Scientist: The target is a PIN domain-containing protein from Pseudomonadota, possibly a single domain of it: MNEGPRLIVLDTNVVLDILHFDEALTRPLRTALETGILHGAVSEATFGEWTRVLTYPVFRLSPAHQAERSATYRAWCDFFTPPAVTGVARCRDRDDQKFLDLAAGLSIPLVSKDRAVLKLRRRRHPQPLIFSPLDACAWLAGGS

The starting minibinder is: MEGILRLRSEREALRYIRGDPAFVRVLRRRIREVGFDAGLQEAQDAASLQYIRRGISFSRHDFALRIVREVAERIVQ

Co-folded model of the target and the binder:
């Protein structure tokens, strides 16, 4: 690690895969976050989505477990006021744009499972770089 | 379930209810069988899992959950 931890923006569904579902595919990302090699970059808006989603009844989380999940992800993250951005890829799902804007503004990758977001990779010079979870694990292994 | 995940307004929800699609029929039956709160929760959980599996944004997810509640409320009115 050359200049401190690597930074990445994780959409909320990826954070769920890592922290709530503990998916095998995302375990390299989880390990990197736990060891401090990788940090999540969040804004108030993106972190707020995480905390709100933890309240969803489908997860059956007590308030104590919600706080635990929130605190765990907070410990893995650095908070940013989103920088002003130009030339950022536009998502068909406008509600996901906050993740794209944050990643583009910080010049770091975004990890997403959303097909609408992943389709943006087909553009000639996409900003930000967009990874599937599998791509993100390969990127970590490559040690850039 | 696919039809209700595409609804974008209360007007569309009313039209959907009038068409009596499979989602609405199942929701009505479950509400009769287990009560409003439990039936609504079952439908919202099913919608949530579909959205999570597809990686769809949580802003659209939140809207879908509100629409499911509105459909359930209109079923009992």
């Amino acid at each position: 690690m050359n200049e401190g931890p690597r930074l990445i923006v994780l959409d909320t569904n990826v954070v769920l895969d890592i922290l709530h579902f503990d998916e095998a595919l995302t375990r390299p990302l989880r390990t990197a976050l736990e060891t401090g090699i990788l940090h999540g970059a969040v804004s108030e808006a993106t972190f707020g989505e995480w905390t709100r989603v933890l309240t969803y009844p489908v997860f059956r989380l007590s308030p104590a477990h919600q706080a635990e999940r929130s605190a765990t992800y907070r410990a893995w993250c650095d908070f940013f006021t989103p920088p002003a951005v130009t030339g950022v890829a536009r998502c068909r799902d406008r509600d996901d744009q906050k993740f794209l804007d944050l990643a583009a503004g910080l010049s770091i990758p975004l990890v997403s499972k959303d097909r609408a977001v992943l389709k943006l990779r087909r553009r000639r010079h996409p900003q930000p770089l967009i990874f599937s979870p599998l791509d993100a694990c390969a990127w970590l292994a490559g040690g850039s | 379930m696919e039809g209700i995940l595409r609804l974008r307004s209360e007007r569309e929800a009313l039209r959907y209810i009038r068409g009596d699609p499979a989602f609405v029929r199942v929701l009505r039956r479950r509400i009769r069988e287990v009560g409003f709160d439990a039936g609504l929760q079952e439908a919202q959980d099913a919608a949530s899992l579909q959205y999570i599996r597809r990686g769809i944004s949580f802003s659209r997810h939140d809207f879908a959950l509100r629409i499911v509640r509105e459909v359930a409320e209109r079923i009992v009115q």

Colleague: Every structure and binding outcome here is computed, with designs judged on their predicted interfaces rather than by measurement.

Scientist: How does a candidate with I52P, R60K and D62S fare?

Colleague: It ranks far worse, with no reliable placement on the target. In the starting binder, Ile52 in helix 4 rests against target Phe21 and Phe59, while Arg60 and Asp62 in helix 5 form salt bridges with target Asp93 and Arg52. Proline may distort the helix and serine removes a charge, but their effects can't be separated.

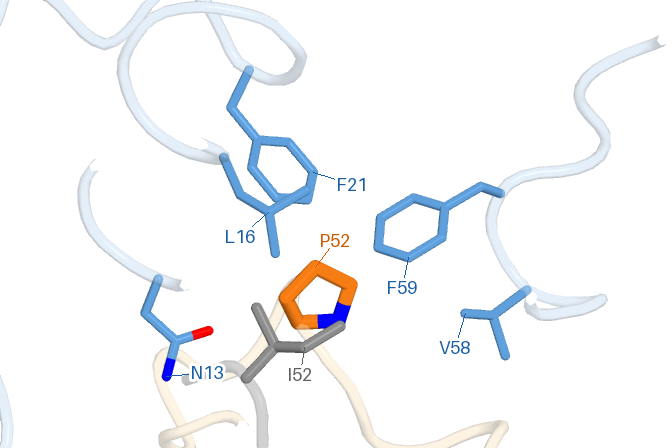
I52P near target Leu16, Phe21 and Phe59, with the old side chain gray, the new one orange and target residues blue. In every panel, a dashed line is a polar contact in that particular model; the discussion ignores those that don't recur across predictions.

Scientist: What about I52A with S59N?

Colleague: That underperforms in silico, and its position is uncertain. Alanine probably reaches the target's two phenylalanines less well than isoleucine. Binder Ser59, in helix 5 against target Asp95, changes too and may share the cost.

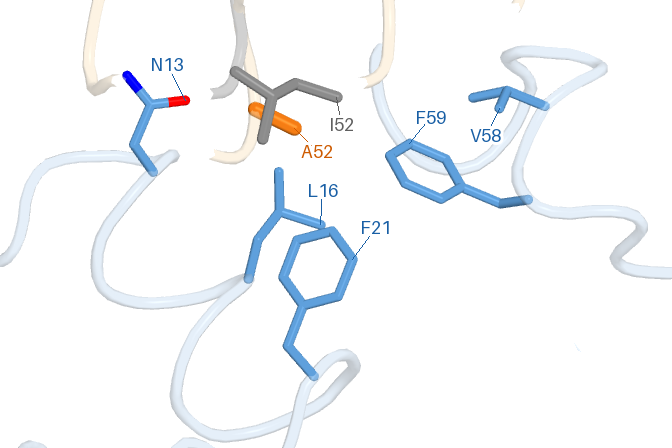
I52A beside target Leu16, Phe21 and Phe59.

Scientist: And L49G, S59R and D62R?

Colleague: They come out far behind in the prediction, without a dependable pose. Glycine removes the helix 4 leucine that lies against target Val58. Binder Arg62 would put a positive charge where aspartate paired with target Arg52, so repulsion is also plausible.

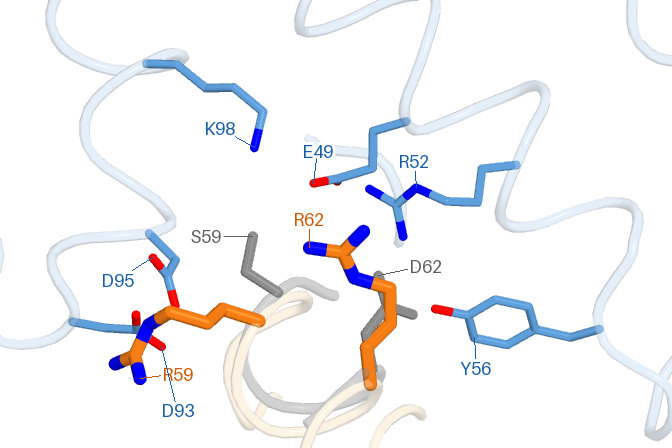
S59R and D62R laid onto the parent's pose, near target Arg52, Tyr56 and Asp95.

Scientist: Suppose the swaps are S57H and L65Y.

Colleague: The candidate ranks worse and can't be placed with confidence. Binder Ser57, in the loop between helices 4 and 5, hydrogen-bonds to target Asp93, and histidine may be too large to keep that geometry. Binder Leu65, in helix 5, only grazes target Tyr56.

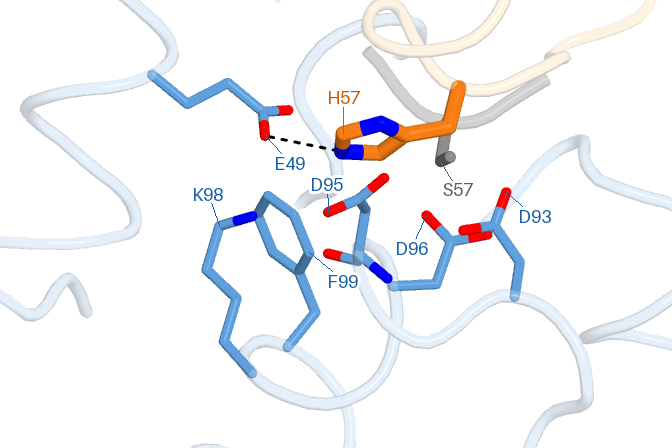
S57H near target Asp93, Asp95 and Asp96.

Scientist: What happens with R54M, I56V and R60L?

Colleague: This candidate comes out far ahead in the prediction and becomes the parent sequence. Binder Met54, at the end of helix 4, skims target Lys113, as arginine did. In the loop, Val56 keeps the backbone hydrogen bond to target Asn13. Binder Leu60 gives up the salt bridge to target Asp93, while binder Arg53 gains a backbone hydrogen bond to target Lys113. Removing a positive charge near that lysine may help, but the contacts don't fully explain so large a gain.

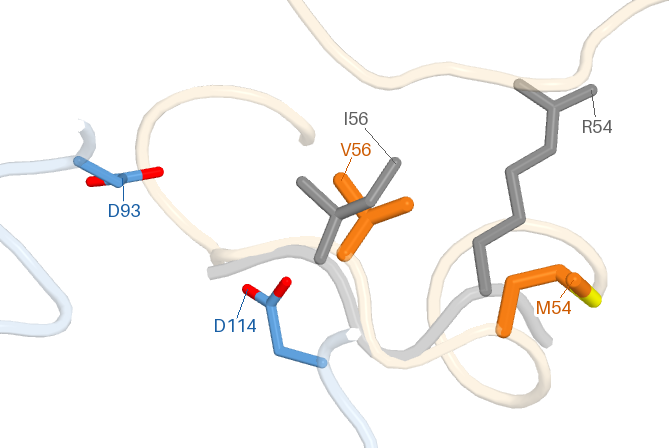
I56V and R54M with target Asp93 and Asp114.

Scientist: From there, how do Q41Y and I52L do?

Colleague: They rank far worse, and no trustworthy pose emerges. In the parent, Ile52 fits against target Leu16, Phe21 and Phe59, with a backbone hydrogen bond to target Lys113. Leucine is similarly hydrophobic but branches differently, so shape may matter. However, tyrosine also adds bulk at binder Gln41, a helix 4 residue that brushes target Pro57 and Arg60.

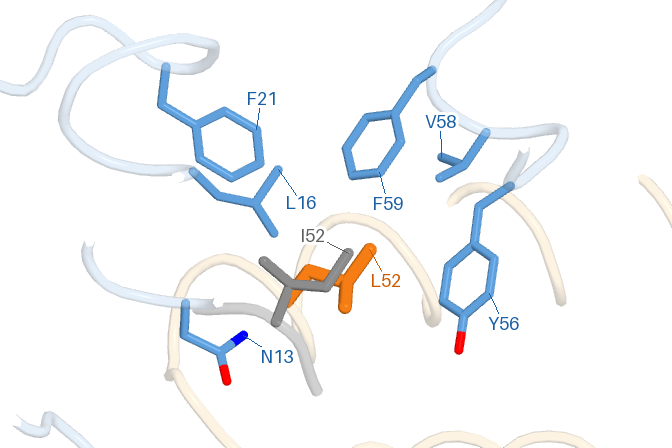
I52L among target Leu16, Phe21 and Phe59.

Scientist: How about Q41K, F58Y and H61L?

Colleague: The trio underperforms badly in silico, leaving the binder's placement unclear. In helix 5, binder Phe58 nestles among target Thr12, Asn13, Glu49, Val53 and Tyr56, where an added hydroxyl may not fit. Binder His61 had leaned on target Tyr56, and the new Lys41 could repel target Arg60.

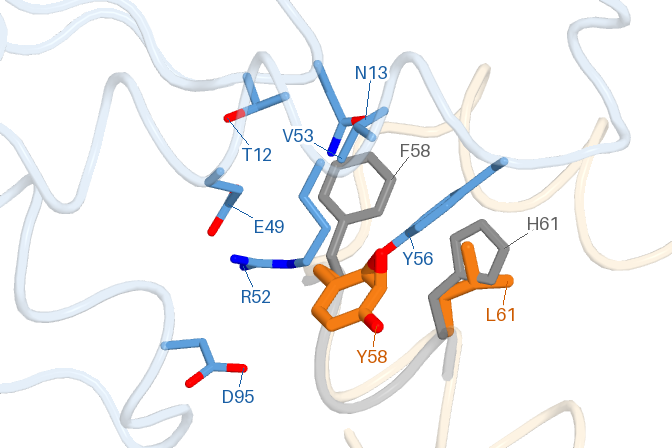
F58Y and H61L near target Asn13, Glu49, Val53 and Tyr56.

Scientist: What do L49I, G55S and L60M give?

Colleague: A far worse ranking, with no settled pose. Binder Leu49 now contacts target Phe21 and Val58, and isoleucine changes that shape. Binder Gly55 sits in the loop close to target Asn13, Lys113 and Asp114, where the turn may need glycine's flexibility. Binder Leu60 had little contact to lose.

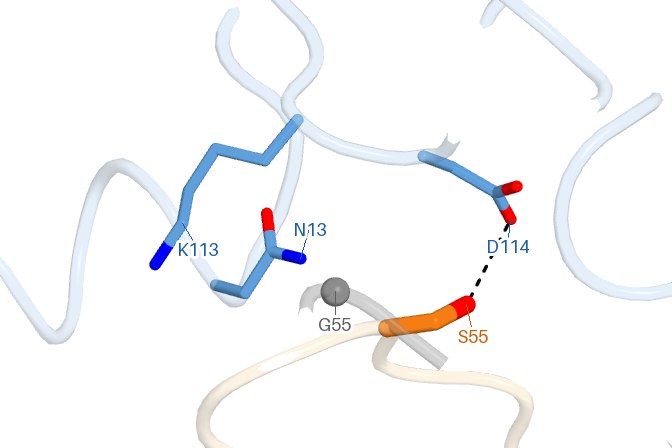
G55S beside target Asn13, Lys113 and Asp114.

Scientist: And R53N together with F58R?

Colleague: That pair falls far behind in the prediction and has no convincing placement. Asparagine can't keep the salt bridge from binder Arg53, in helix 4, to target Glu23. At binder position 58, a flexible, charged chain probably fills the ring's site poorly, even with target Glu49 nearby.

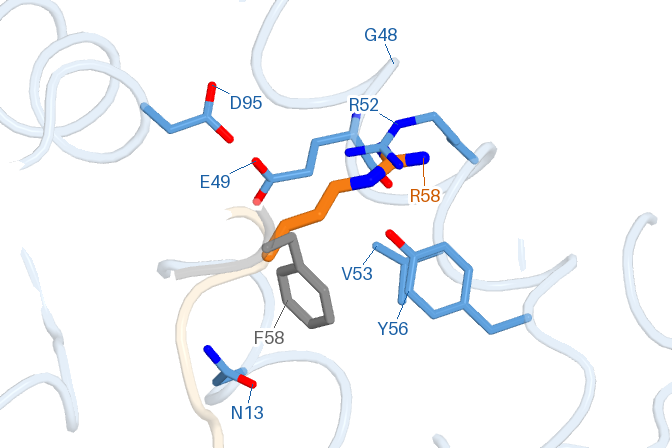
F58R laid onto the parent's pose, near target Glu49, Arg52 and Tyr56.

Scientist: What if I52L is paired with D62G?

Colleague: It ranks far worse, with an unreliable pose. Glycine removes the side chain of binder Asp62, which hydrogen-bonds to target Tyr56, and may loosen helix 5. Both candidates with Leu52 fare poorly, suggesting that the target's hydrophobic patch prefers isoleucine, though neither isolates the swap.

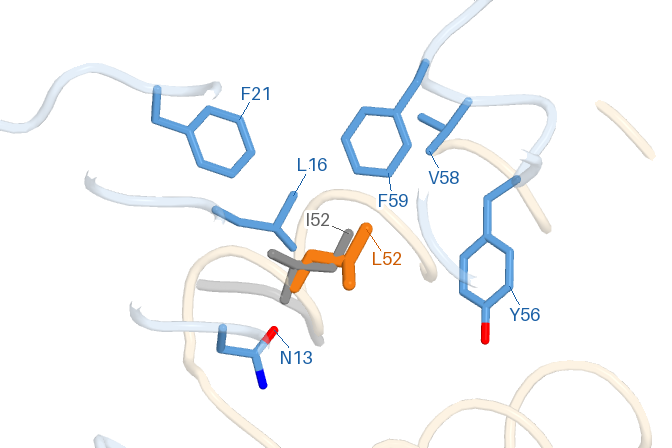
I52L next to target Leu16, Phe21 and Phe59.

Scientist: How do M54Y and G55N compare?

Colleague: They underperform by a wide margin in silico, and the binding position is unresolved. Binder Met54 and Gly55 make only glancing contacts around target Lys113, so lost contacts explain little. Crowding or strain in the turn is possible.

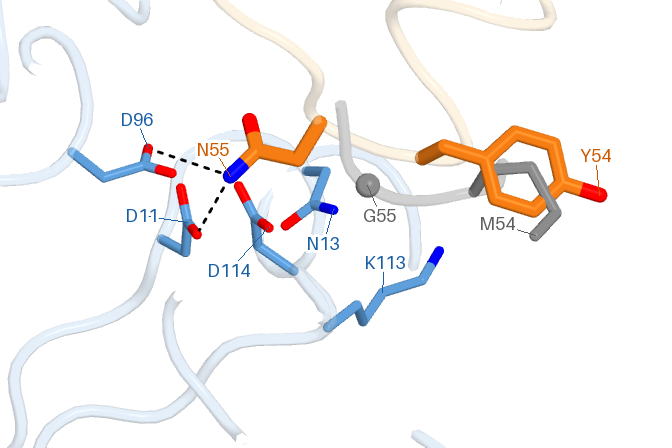
G55N and M54Y near target Asn13, Lys113 and Asp114.

Scientist: What about S48A and F58Y?

Colleague: These come out far behind in the prediction, lacking a credible pose. Binder Ser48, in helix 4, touches target Val58, which alanine might be expected to suit. That points suspicion at the tyrosine hydroxyl near target Glu49 and Val53, without proving it responsible.

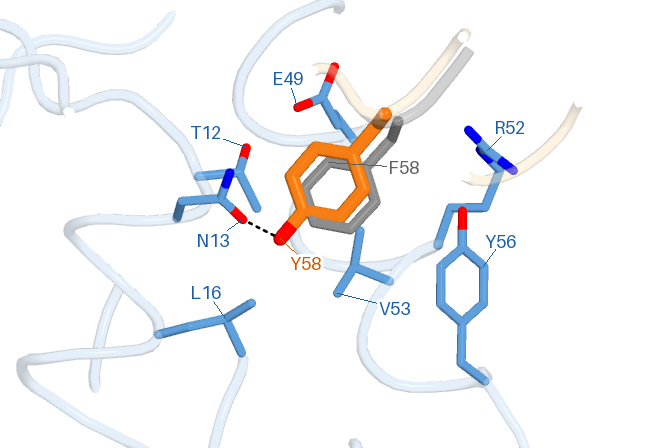
F58Y among target Thr12, Glu49, Val53 and Tyr56.

Scientist: And Q41F with F58D?

Colleague: The candidate ranks far worse and can't be positioned reliably. Aspartate removes the binder's ring and would bring a negative charge near target Glu49. Phenylalanine at binder position 41 changes a marginal contact with target Pro57, so it seems the less likely cause.

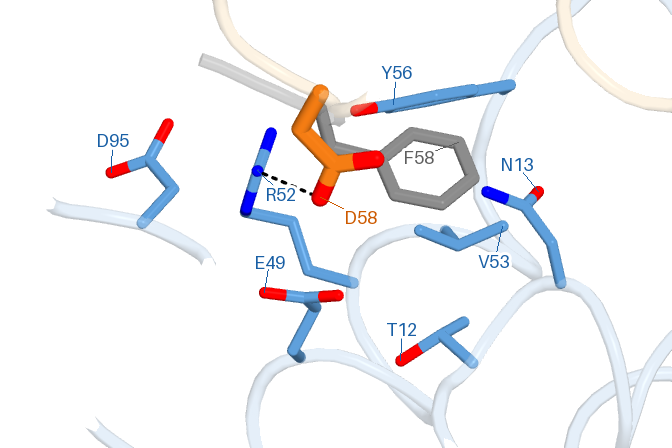
F58D near target Asn13, Glu49 and Val53.

Scientist: What is the result for S59H and L60R?

Colleague: The pair outperforms the parent sequence in silico and replaces it. Binder Ser59 hydrogen-bonded to target Asp93 and touched Asp95. Histidine lies against both and makes a backbone hydrogen bond to Asp95. The restored binder Arg60 only grazes target Asp93, as leucine did. Histidine's broader contact or arginine's charge may suit this acidic patch, but the credit can't be divided.

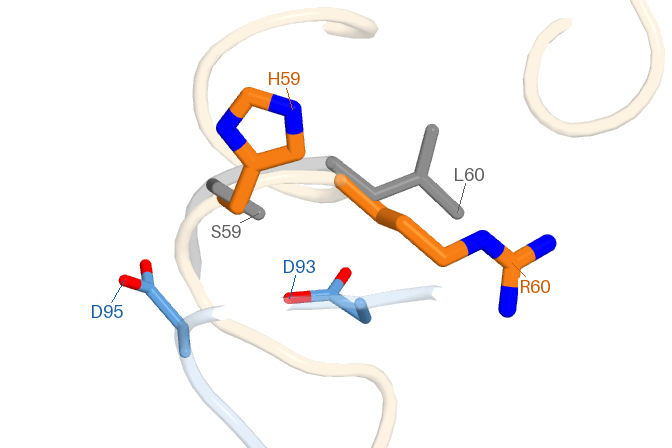
S59H and L60R with target Asp93 and Asp95.

Scientist: How about M54R and V56K?

Colleague: They rank far worse. The local contacts hardly change: binder Arg54 brushes target Lys113 and Asp114 as methionine did, and binder Lys56 keeps the backbone bond to target Asn13. Elsewhere, binder Leu49 loses target Phe21, His59 loses its packing against target Asp93, and Asp62 loses its salt bridge to target Arg52. The added positive charges may shift how the binder sits.

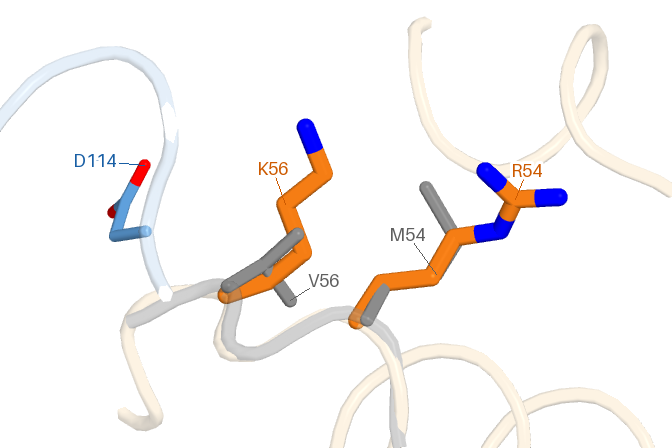
V56K and M54R near target Asp114.

Scientist: And A13L with V56K?

Colleague: This one comes out ahead in the prediction and is the new parent sequence. Binder Lys56 keeps the backbone bond to target Asn13 and now lies against target Asp114, forming a salt bridge. Binder position 13, in helix 2, has no steady target contact before or after. The gain comes despite losing binder Arg53's backbone bond to target Lys113 and the packing of binder His59 and Asp62 against target Asp93 and Tyr56, respectively. The contrast with the previous candidate suggests that lysine works better beside Met54 than Arg54, although Leu13 could contribute indirectly.

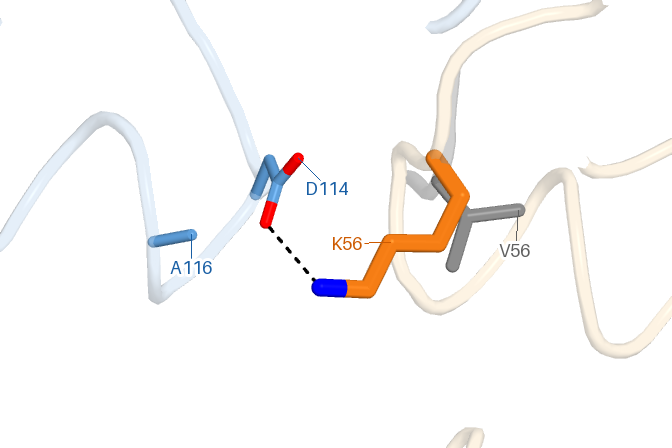
V56K with target Asp114 and Ala116.

Scientist: What do M54Q and F58W do?

Colleague: They underperform heavily in silico. Binder Trp58 keeps phenylalanine's contacts, reaches target Leu16 and Phe59, and hydrogen-bonds to target Asn13. Binder Gln54 skims the same residues as methionine, while Lys56 loses its packing against target Asp114. The larger ring may displace the loop, or methionine may matter more than its contacts suggest. Extra contacts need not improve predicted binding.

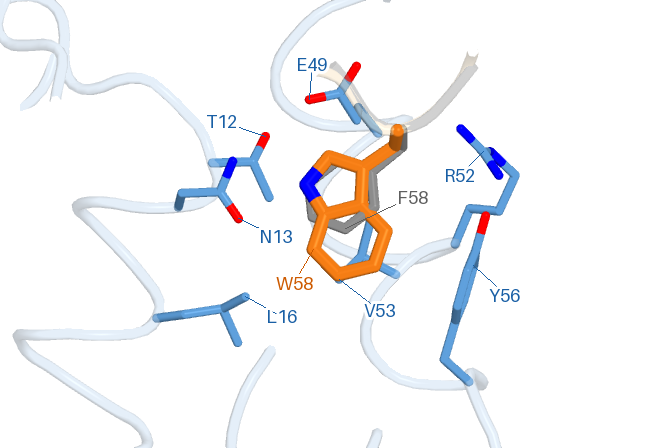
F58W among target Asn13, Leu16, Val53 and Tyr56.

Scientist: And D45N, Y51I and I52Y?

Colleague: That candidate ranks far worse, with no believable pose. All three swaps are in helix 4. Asparagine removes the charge that pairs binder Asp45 with target Arg60, and tyrosine may overfill Ile52's place against target Leu16, Phe21 and Phe59. Binder Tyr51 had only slight contact with target Asn13.

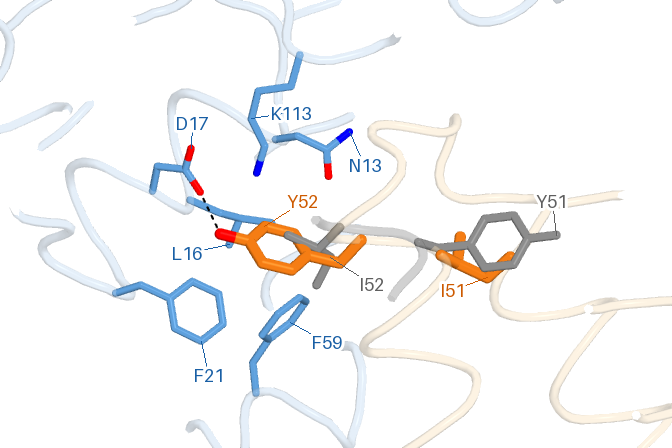
I52Y and Y51I near target Asn13, Leu16, Phe21 and Phe59.

Scientist: Which design ranks best overall?

Colleague: The one carrying A13L, R54M, I56K and S59H relative to the start. It comes out far ahead of the starting design, with a confidently predicted interface: MEGILRLRSERELLRYIRGDPAFVRVLRRRIREVGFDAGLQEAQDAASLQYIRMGKSFHRHDFALRIVREVAERIVQ

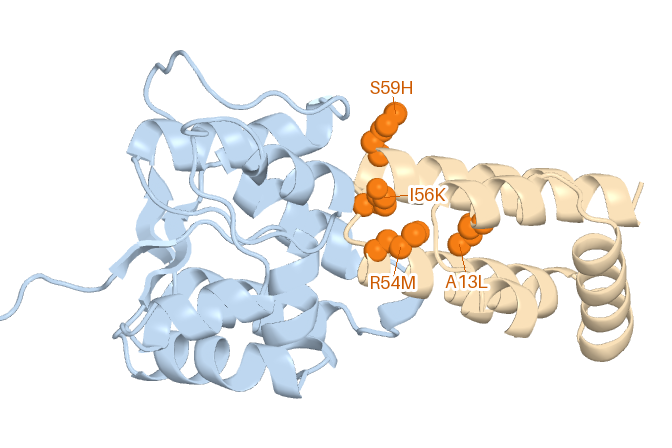
The final complex, with the target pale blue, the binder pale orange and side chains that differ from the start as orange spheres.

Scientist: So what does this target want from a binder?

Colleague: The predictions favor two closely fitted hydrophobic anchors: binder Ile52 against target Leu16, Phe21 and Phe59, and binder Phe58 among target Thr12, Asn13, Glu49, Val53 and Tyr56. Binder Ser48 and Leu49 support them by covering target Val58.

Around these, they favor complementary charges, with binder Asp45 facing target Arg60, Asp62 facing target Arg52, and Lys56 facing target Asp114. Binder Ser57, His59 and Arg60 meet the acidic patch at target Asp93 and Asp95, and His61 rests against target Tyr56. The binder's turn does best with Met54 and Gly55, its loop backbone hydrogen-bonding to target Asn13.

The predictions argue against resizing, reshaping or charging either anchor, adding a side chain at binder position 55, removing the acids at 45 and 62, or putting arginine at 54 alongside Lys56. Because every candidate combines swaps, these preferences remain inferences.